User: How does a nanobody grip a mostly helical surface where valines and isoleucines lie among polar and charged groups? It has to cover the greasy side chains while replacing the water around any polar group it buries. The target is a DUF4325 domain-containing protein from Bacillales.

Target sequence: MKNNFELEIDNTVTKLAGNPLGKKIYQSQVLKEIDYEKEIMIVFPDRIDTIASSFIQGFFEDMVSKIGVNGIVSQVTIKSSIPDIKDLIVKNLI

Starting nanobody: EVQLLESGGGEVQPGGSLRLSCAASGFSGVFPAMSWYRQAPGKQREWVSTISYEGKTHYAESVKGRFTISRDNAKNTLYLQMSSLRAEDTAVYYCAAMNIDEENSKIYQYWGQGTLVTVKP

The two are predicted to dock like this:
């Protein structure tokens, strides 16, 4: 569906780290299809139990540049097995 | 009740300068982030700039080098110094603030009523 991004991550990976990895996944799987005029859904595989601040900063960098952190709060839903994932993401982008 | 009140808007010639202010009241803490947004007639609201409590700044590409965001944490006041203004900067400028309540997993956003900036053609 439009603006629903189910991220494809190697099935042996349970932890996401690194700004370059965050940028690469965003650029390869999200950038060309994202519509910032609509609600956005980002889905992390349930097996991912850790997302480091460096990954968050790399992945969301373009989103921040387009809609700001307030826009991420308002327009972006994040699905993850990590508790309070949206709070974690926003804290790491301020 | 949290209130944000913008001021400093007005009419200006191309190439001119304006300084916007946003006074926050009704909040006993400090906002982790404060931002400026703007909305031109017939367009969607767009992000302009953000500053963190620690002073880290971020700018939209369209305003880099021309706009400077700052804040006075003691006065709970946000500023936007605008210079080299262009016709495309004409918009209502909105102040926004964000608070993160980690204990209750809530993010609070607050918006001002806006101040109009008109850059004459």
């Amino acid at each position: 569906m439009k603006n629903n991004f189910e991220l494809e991550i190697d099935n042996t990976v349970t932890k996401l780290a690194g700004n370059p990895l965050g940028k690469k996944i965003y650029q390869s799987q999200v950038l060309k299809e994202i519509d910032y005029e609509k609600e956005i859904m980002i889905v992390f595989p349930d097996r991912i139990d850790t997302i480091a601040s460096s990954f968050i900063q790399g992945f969301f960098e373009d989103m921040v540049s387009k809609i700001g952190v307030n826009g991420i709060v308002s327009q972006v839903t994040i699905k993850s097995s990590i508790p309070d994932i949206k709070d974690l993401i926003v804290k790491n982008l301020i | 009740e949290v209130q944000l009140l913008e001021s400093g808007g007005g009419e200006v010639q191309p190439g001119g300068s304006l300084r916007l202010s946003c006074a926050a009241s009704g909040f006993s803490g400090v906002f982790p982030a404060m931002s400026w947004y703007r909305q031109a007639p017939g367009k969607q609201r767009e992000w302009v700039s953000t500053i963190s409590y620690e002073g880290k700044t971020h700018y939209a590409e369209s305003v880099k080098g021309r706009f400077t965001i700052s804040r006075d944490n003691a006065k709970n006041t946000l500023y936007l110094q605008m210079s080299s203004l262009r016709a495309e900067d004409t918009a209502v400028y909105y102040c926004a603030a964000m608070n993160i309540d980690e204990e209750n997993s809530k993010i609070y956003q607050y918006w001002g009523q806006g101040t109009l900036v008109t850059v004459k053609p």

Expert: All structures and binding effects here are computed predictions, so experiments might show something different. Numbering runs sequentially along each chain and follows no antibody scheme. Each mutant is built on, and compared with, the current lead, initially the starting nanobody.

User: Characterise the effect of H58->R on binding.

Expert: Predicted binding is essentially unaltered. In the binder's CDR2, H58 has no lasting contact with the target, whereas the longer arginine reaches target V64 and hydrogen-bonds to the backbone of target L93. These contacts bring no clear advantage, so the starting design remains the current lead.

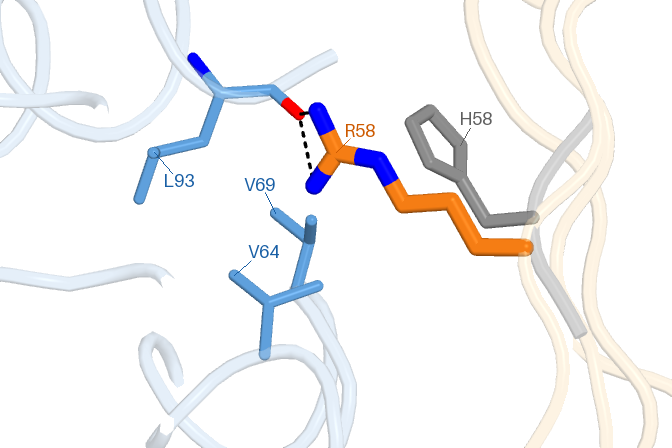
H58->R near target V64, V69 and L93, with the old side chain gray, the new one orange and target residues blue. Throughout, dashed lines are the polar contacts of just the one model drawn; the discussion ignores those that don't recur across predictions.

User: Does the nanobody bind better with E102->D/S105->R?

Expert: No, it is predicted to bind about the same. In CDR3, the shorter D102 keeps the salt bridge to target K91, but stops packing against it and sits near the like-charged target D87. R105 trades serine's hydrogen bond to target D84 for a salt bridge. Gains and losses may cancel, and neither replacement is kept.

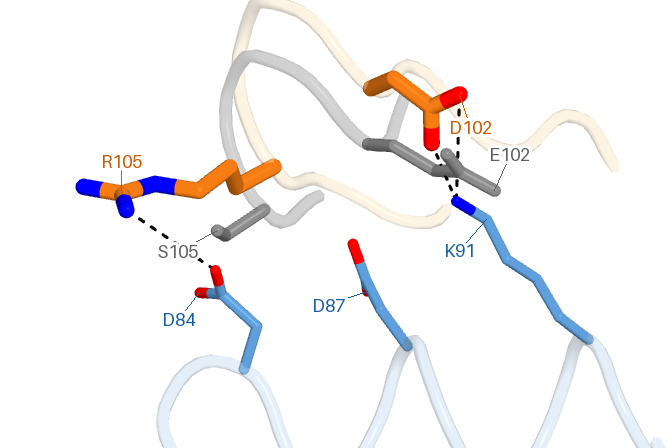
E102->D/S105->R with target D84, D87 and K91.

User: Is A33->I tolerated without loss of affinity?

Expert: No, predicted affinity falls. A33 in CDR1 rests against target I94, and a branched side chain may be too bulky there. The mutant cannot be placed reliably on the target, so crowding is only an inference. Alanine stays.

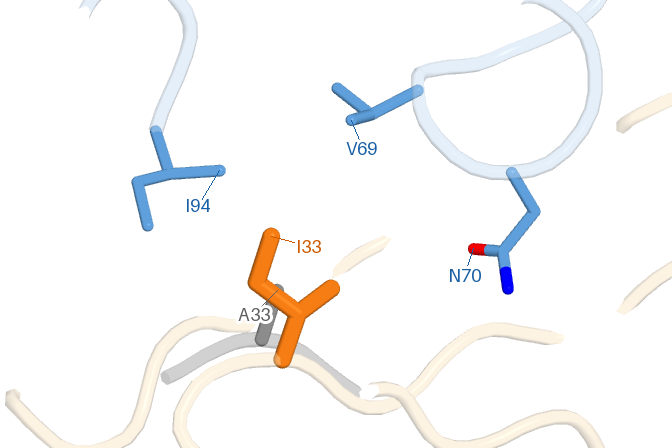
A33->I with target V69, N70 and I94.

User: What effect does H58->R/M98->L have?

Expert: Predicted binding improves, making this the current lead. R58 again reaches target V64 and L93. In CDR3, L98 covers target V69, N70 and V73 as methionine does, while binder Q109 stops packing against target N70. Since H58->R alone is neutral, the gain points to leucine, possibly in cooperation with arginine. Its less flexible side chain may fit this largely hydrophobic patch at a lower cost in motion.

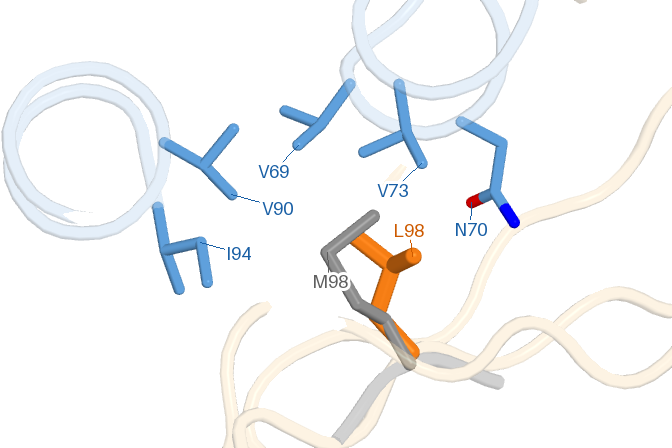
M98->L with target V69, N70, V73, V90 and I94.

User: Is binding better with S35->G/S105->R?

Expert: No, modelled binding is about the same. Glycine removes a glancing contact between CDR1 and target N70, and R105 again forms a salt bridge with target D84. Elsewhere, the backbone of binder A97 gains a hydrogen bond to target N70, while binder Y37 loses its bonds to the target backbone at I67 and G71. The exchanges appear to balance, and the current lead stands.

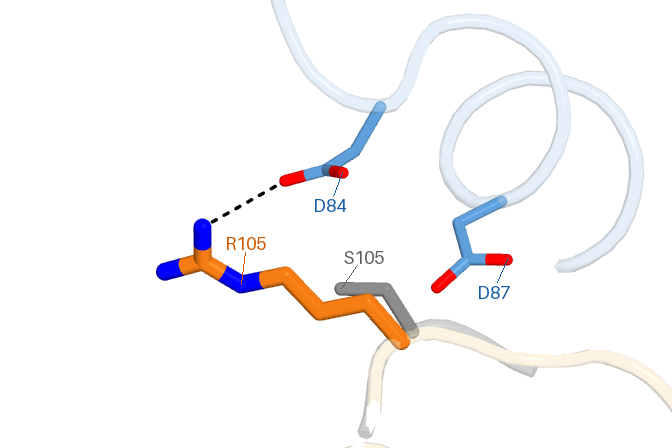
S105->R with target D84 and D87.

User: Can the binder take L98->T/S105->H without losing affinity?

Expert: No, a large loss is predicted. T98 hydrogen-bonds to target N70 but gives up leucine's packing on target V69, N70 and V73, and binder Q109 loses its bond to target S74. H105 contacts target D84 much as serine does. Lost hydrophobic cover at 98 is the likelier cause, though the pair does not isolate it. Both are dropped.

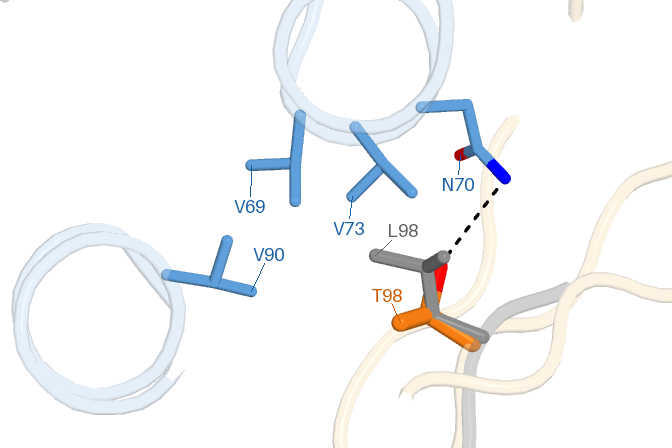
L98->T with target V69, N70, V73 and V90.

User: How does I100->Q/K106->R affect binding?

Expert: Binding is predicted to suffer. I100 in CDR3 lies against target K91 and I94, whereas glutamine finds no stable partner. Binder position 106 only grazes target D87 with either side chain. The salt bridge from binder E102 to target K91 and the hydrogen bond from binder S105 to target D84 also disappear, suggesting a less well seated loop. Neither replacement carries forward.

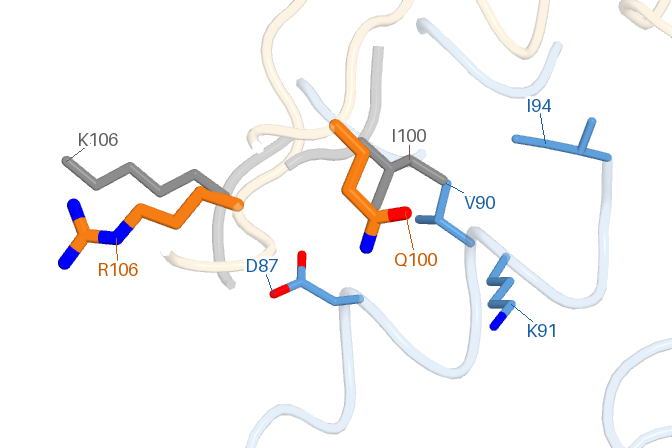
I100->Q/K106->R with target D87, V90, K91 and I94.

User: Does R58->M/Q109->Y give better binding?

Expert: No, predicted binding is worse. Methionine loses arginine's contact with target V64 and cannot donate its hydrogen bond to target L93. In CDR3, Y109 lies against target V73 and S74 but lacks glutamine's hydrogen bonds to target N70 and S74. Either loss of polar pairing could matter, and the current lead keeps R58 and Q109.

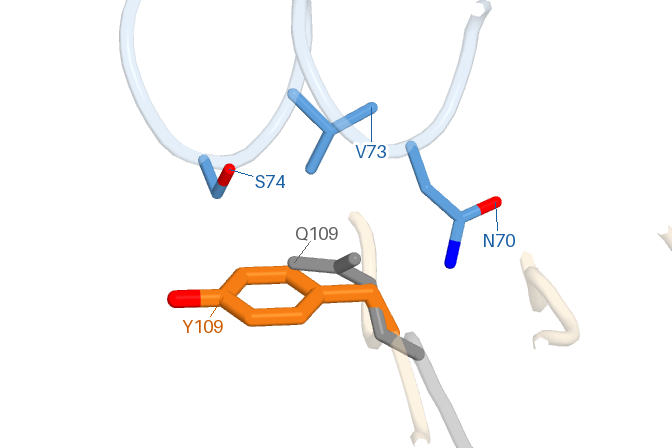
Q109->Y with target N70, V73 and S74.

User: Is S35->N/E102->L tolerated?

Expert: No, computed affinity drops sharply. In the current lead, S35 brushes target N70 and E102 forms a salt bridge with target K91. Asparagine needs more room, and leucine cannot pair with a charge. With no dependable structure for the mutant, contacts cannot show which matters. Both are discarded.

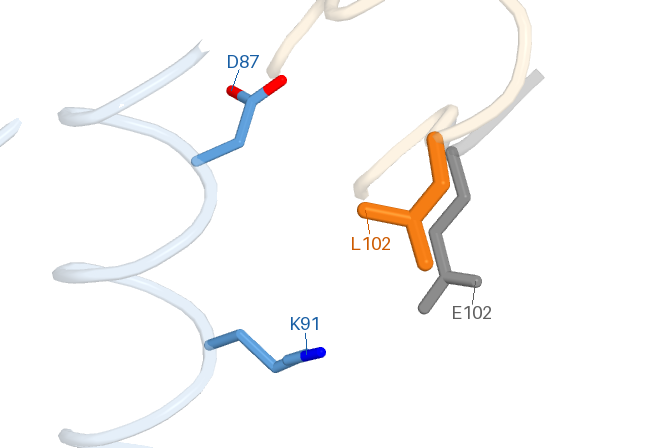
E102->L with target D87 and K91.

User: Characterise the effect of S52->D/I100->M.

Expert: It is unfavourable, with weaker predicted binding. S52 in CDR2 touches target I94, while aspartate, a poor partner for hydrocarbon, makes no lasting contact. M100 keeps target K91 but shifts from target I94 to D87 and V90. Binder R58 and L98 also lose target V64 and V73, respectively. Uncovering target I94 may contribute, and the current lead is unchanged.

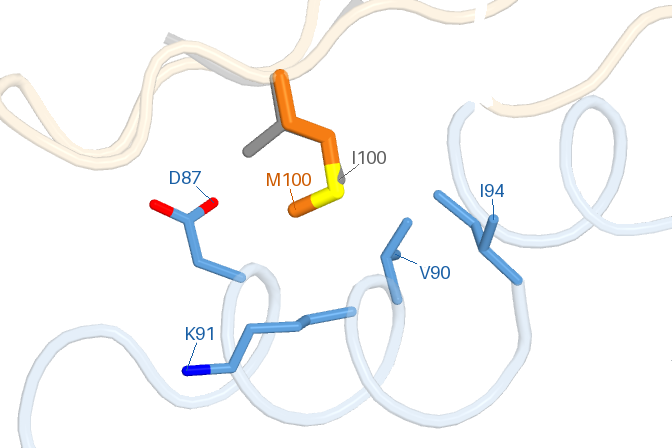
I100->M with target D87, V90, K91 and I94.

User: Does the nanobody bind more tightly with R58->F/S105->Y?

Expert: No, it is expected to bind far worse. F58 loses arginine's hold on target V64 and L93. Y105 still lies against target D84, but without serine's hydrogen bond. The rings seem to add bulk without replacing the polar interactions, though their separate costs are unknown. Neither is kept.

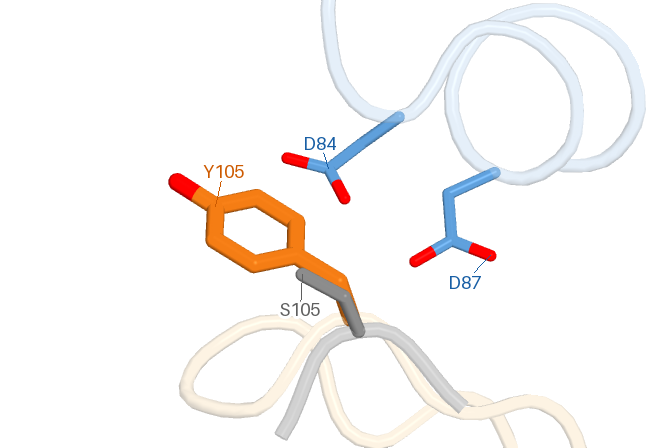
S105->Y with target D84 and D87.

User: Is affinity preserved with N99->R/I107->V?

Expert: Yes, predicted affinity even improves, and this becomes the current lead. Position 99 in CDR3 has no persistent target contact before or after. The smaller V107 gives up target V73 and K86, keeps D87 and V90, and adds a hydrogen bond from its own backbone to target D87. Binder A96 and A97 gain contacts with target N70, although E102 loses its salt bridge and S105 its hydrogen bond. The loop may settle more favourably, but neither replacement can be credited alone.

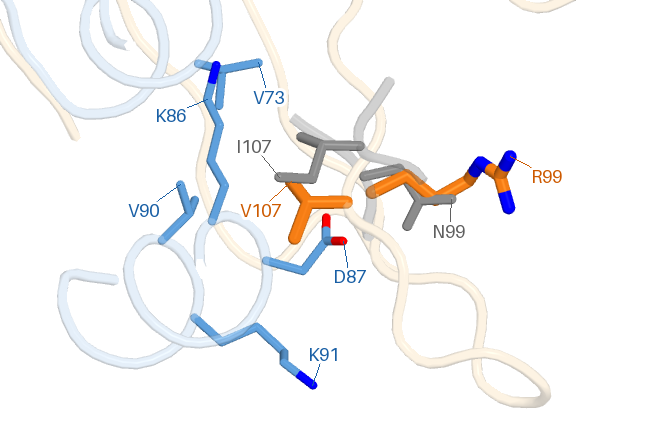
N99->R/I107->V with target V73, K86, D87, V90 and K91.

User: What does V107->N/Q109->V do to binding?

Expert: Modelled binding suffers greatly. N107 touches target V73 but loses valine's contacts with target D87 and V90. V109 sits against target N70 and V73 without glutamine's hydrogen bonds to N70 and S74. Binder Y37 and A97 also lose hydrogen bonds to target N70. Reversing the polar and nonpolar roles plausibly mismatches both sites, so the current lead stays.

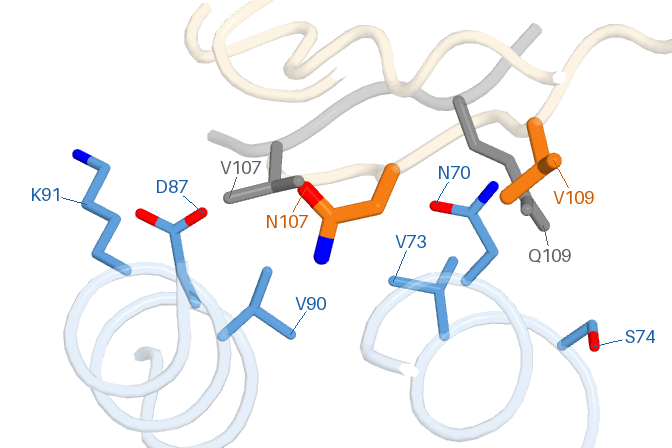
V107->N/Q109->V with target N70, V73, S74, D87, V90 and K91.

User: Does A97->R/L98->F strengthen binding?

Expert: No, the prediction is far worse. In the current lead, the backbone of A97 bonds to target N70, and L98 covers target V69, N70 and I94. Larger side chains could overcrowd this stretch of CDR3, but there is no trustworthy pose to confirm that. Both are set aside.

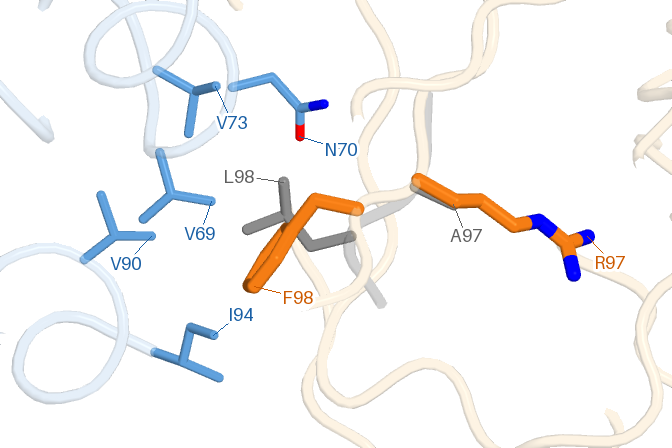
A97->R/L98->F laid onto the earlier design's pose, with target V69, N70, V73, V90 and I94.

User: Is P32->I/L98->Q tolerated without loss of affinity?

Expert: No, much of the predicted affinity is lost. P32 in CDR1 and L98 in CDR3 both meet target I94 in the current lead, while the mutant's placement is too uncertain to give contacts. Removing proline may reshape CDR1, and glutamine, like threonine earlier, puts a polar group at a largely hydrophobic site. Neither is retained.

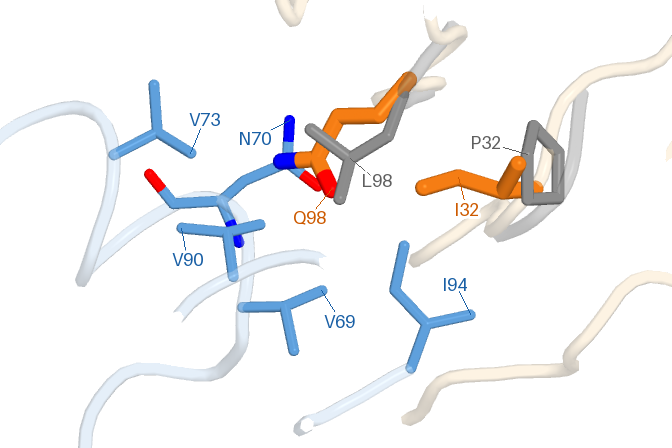
P32->I/L98->Q laid onto the earlier design's pose, with target V69, N70, V73, V90 and I94.

User: Characterise the effect of S52->Y.

Expert: It is favourable: predicted binding improves, and this mutant becomes the current lead. S52 has no lasting target contact in the preceding design, whereas tyrosine reaches target I94. Binder I100 also regains target I94, and V107 gains target K91. The ring probably helps shield the isoleucine from water, a job poorly suited to the aspartate tried earlier.

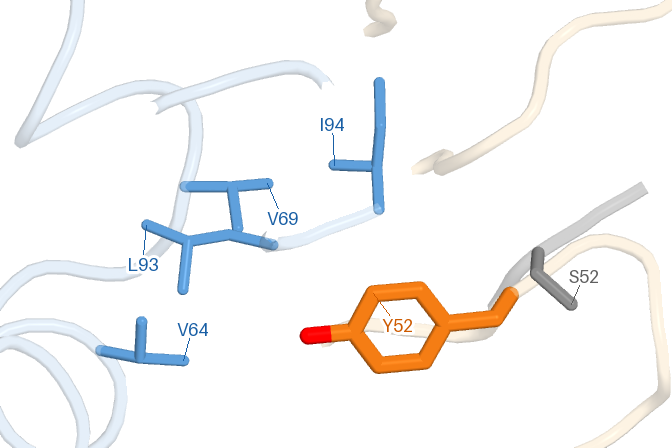
S52->Y with target V64, V69, L93 and I94.

User: Does the nanobody bind better with S35->N alone?

Expert: No, predicted binding is far worse, so serine stays. S35 only skims target V69 and N70, while asparagine hydrogen-bonds to N70, so the contacts do not explain the loss. Since the glycine-containing mutant is tolerated, limited space is a reasonable guess. This replacement could also account for the S35->N/E102->L result, leaving the cost of E102->L unknown.

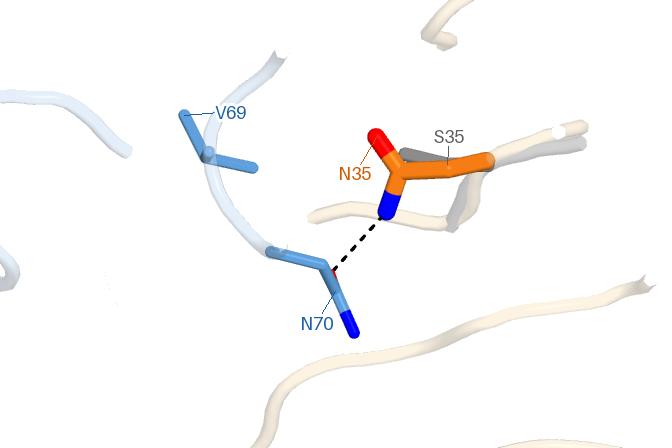
S35->N with target V69 and N70.

User: Which design comes out best overall?

Expert: The one carrying S52->Y/H58->R/M98->L/N99->R/I107->V. It is predicted to bind far better than the start, and its interface is modelled with confidence.

Final sequence: EVQLLESGGGEVQPGGSLRLSCAASGFSGVFPAMSWYRQAPGKQREWVSTIYYEGKTRYAESVKGRFTISRDNAKNTLYLQMSSLRAEDTAVYYCAALRIDEENSKVYQYWGQGTLVTVKP

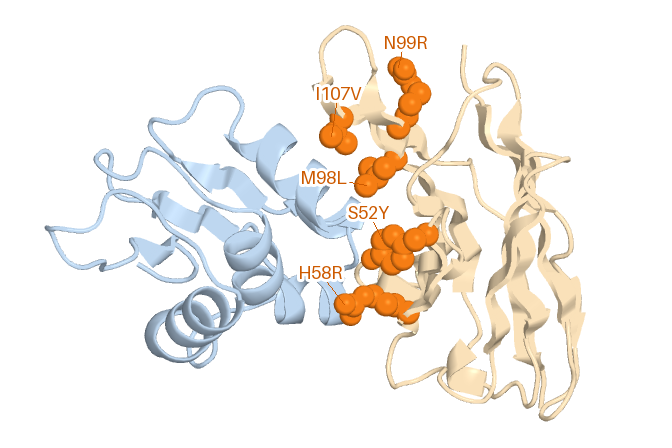
The whole final complex, with the target pale blue, the binder pale orange and side chains that differ from the start as orange spheres.

User: What does this target want from a binder?

Expert: The predictions favour close hydrophobic cover beside well-paired polar groups. On the binder, that means leucine at 98 over target V69 and I94, with P32, A33, I100 and an aromatic Y52 also gathered around that isoleucine. Target N70 takes hydrogen bonds from binder Y37, Q109 and the A97 backbone, and Q109 also bonds to target S74. Framework residues Q44, W47 and W111 extend the interface, although they, like Y37, are never varied.

Along the charged edge, the favoured design has a compact V107 against target V90 and K91, and K106 pairing with target D84 and D87. It also carries R58 and R99, neither shown to help alone, though both mutants that remove R58 fare worse.

The predictions argue against extra bulk at binder positions 33 and 35. Less directly, through paired replacements, they disfavour polar residues at 98, 100 and 107, large ones at 97 and 98, aspartate at 52 and the loss of glutamine at 109. An added hydrogen bond or salt bridge does not by itself promise stronger predicted binding, because the side chain must also fit its surroundings.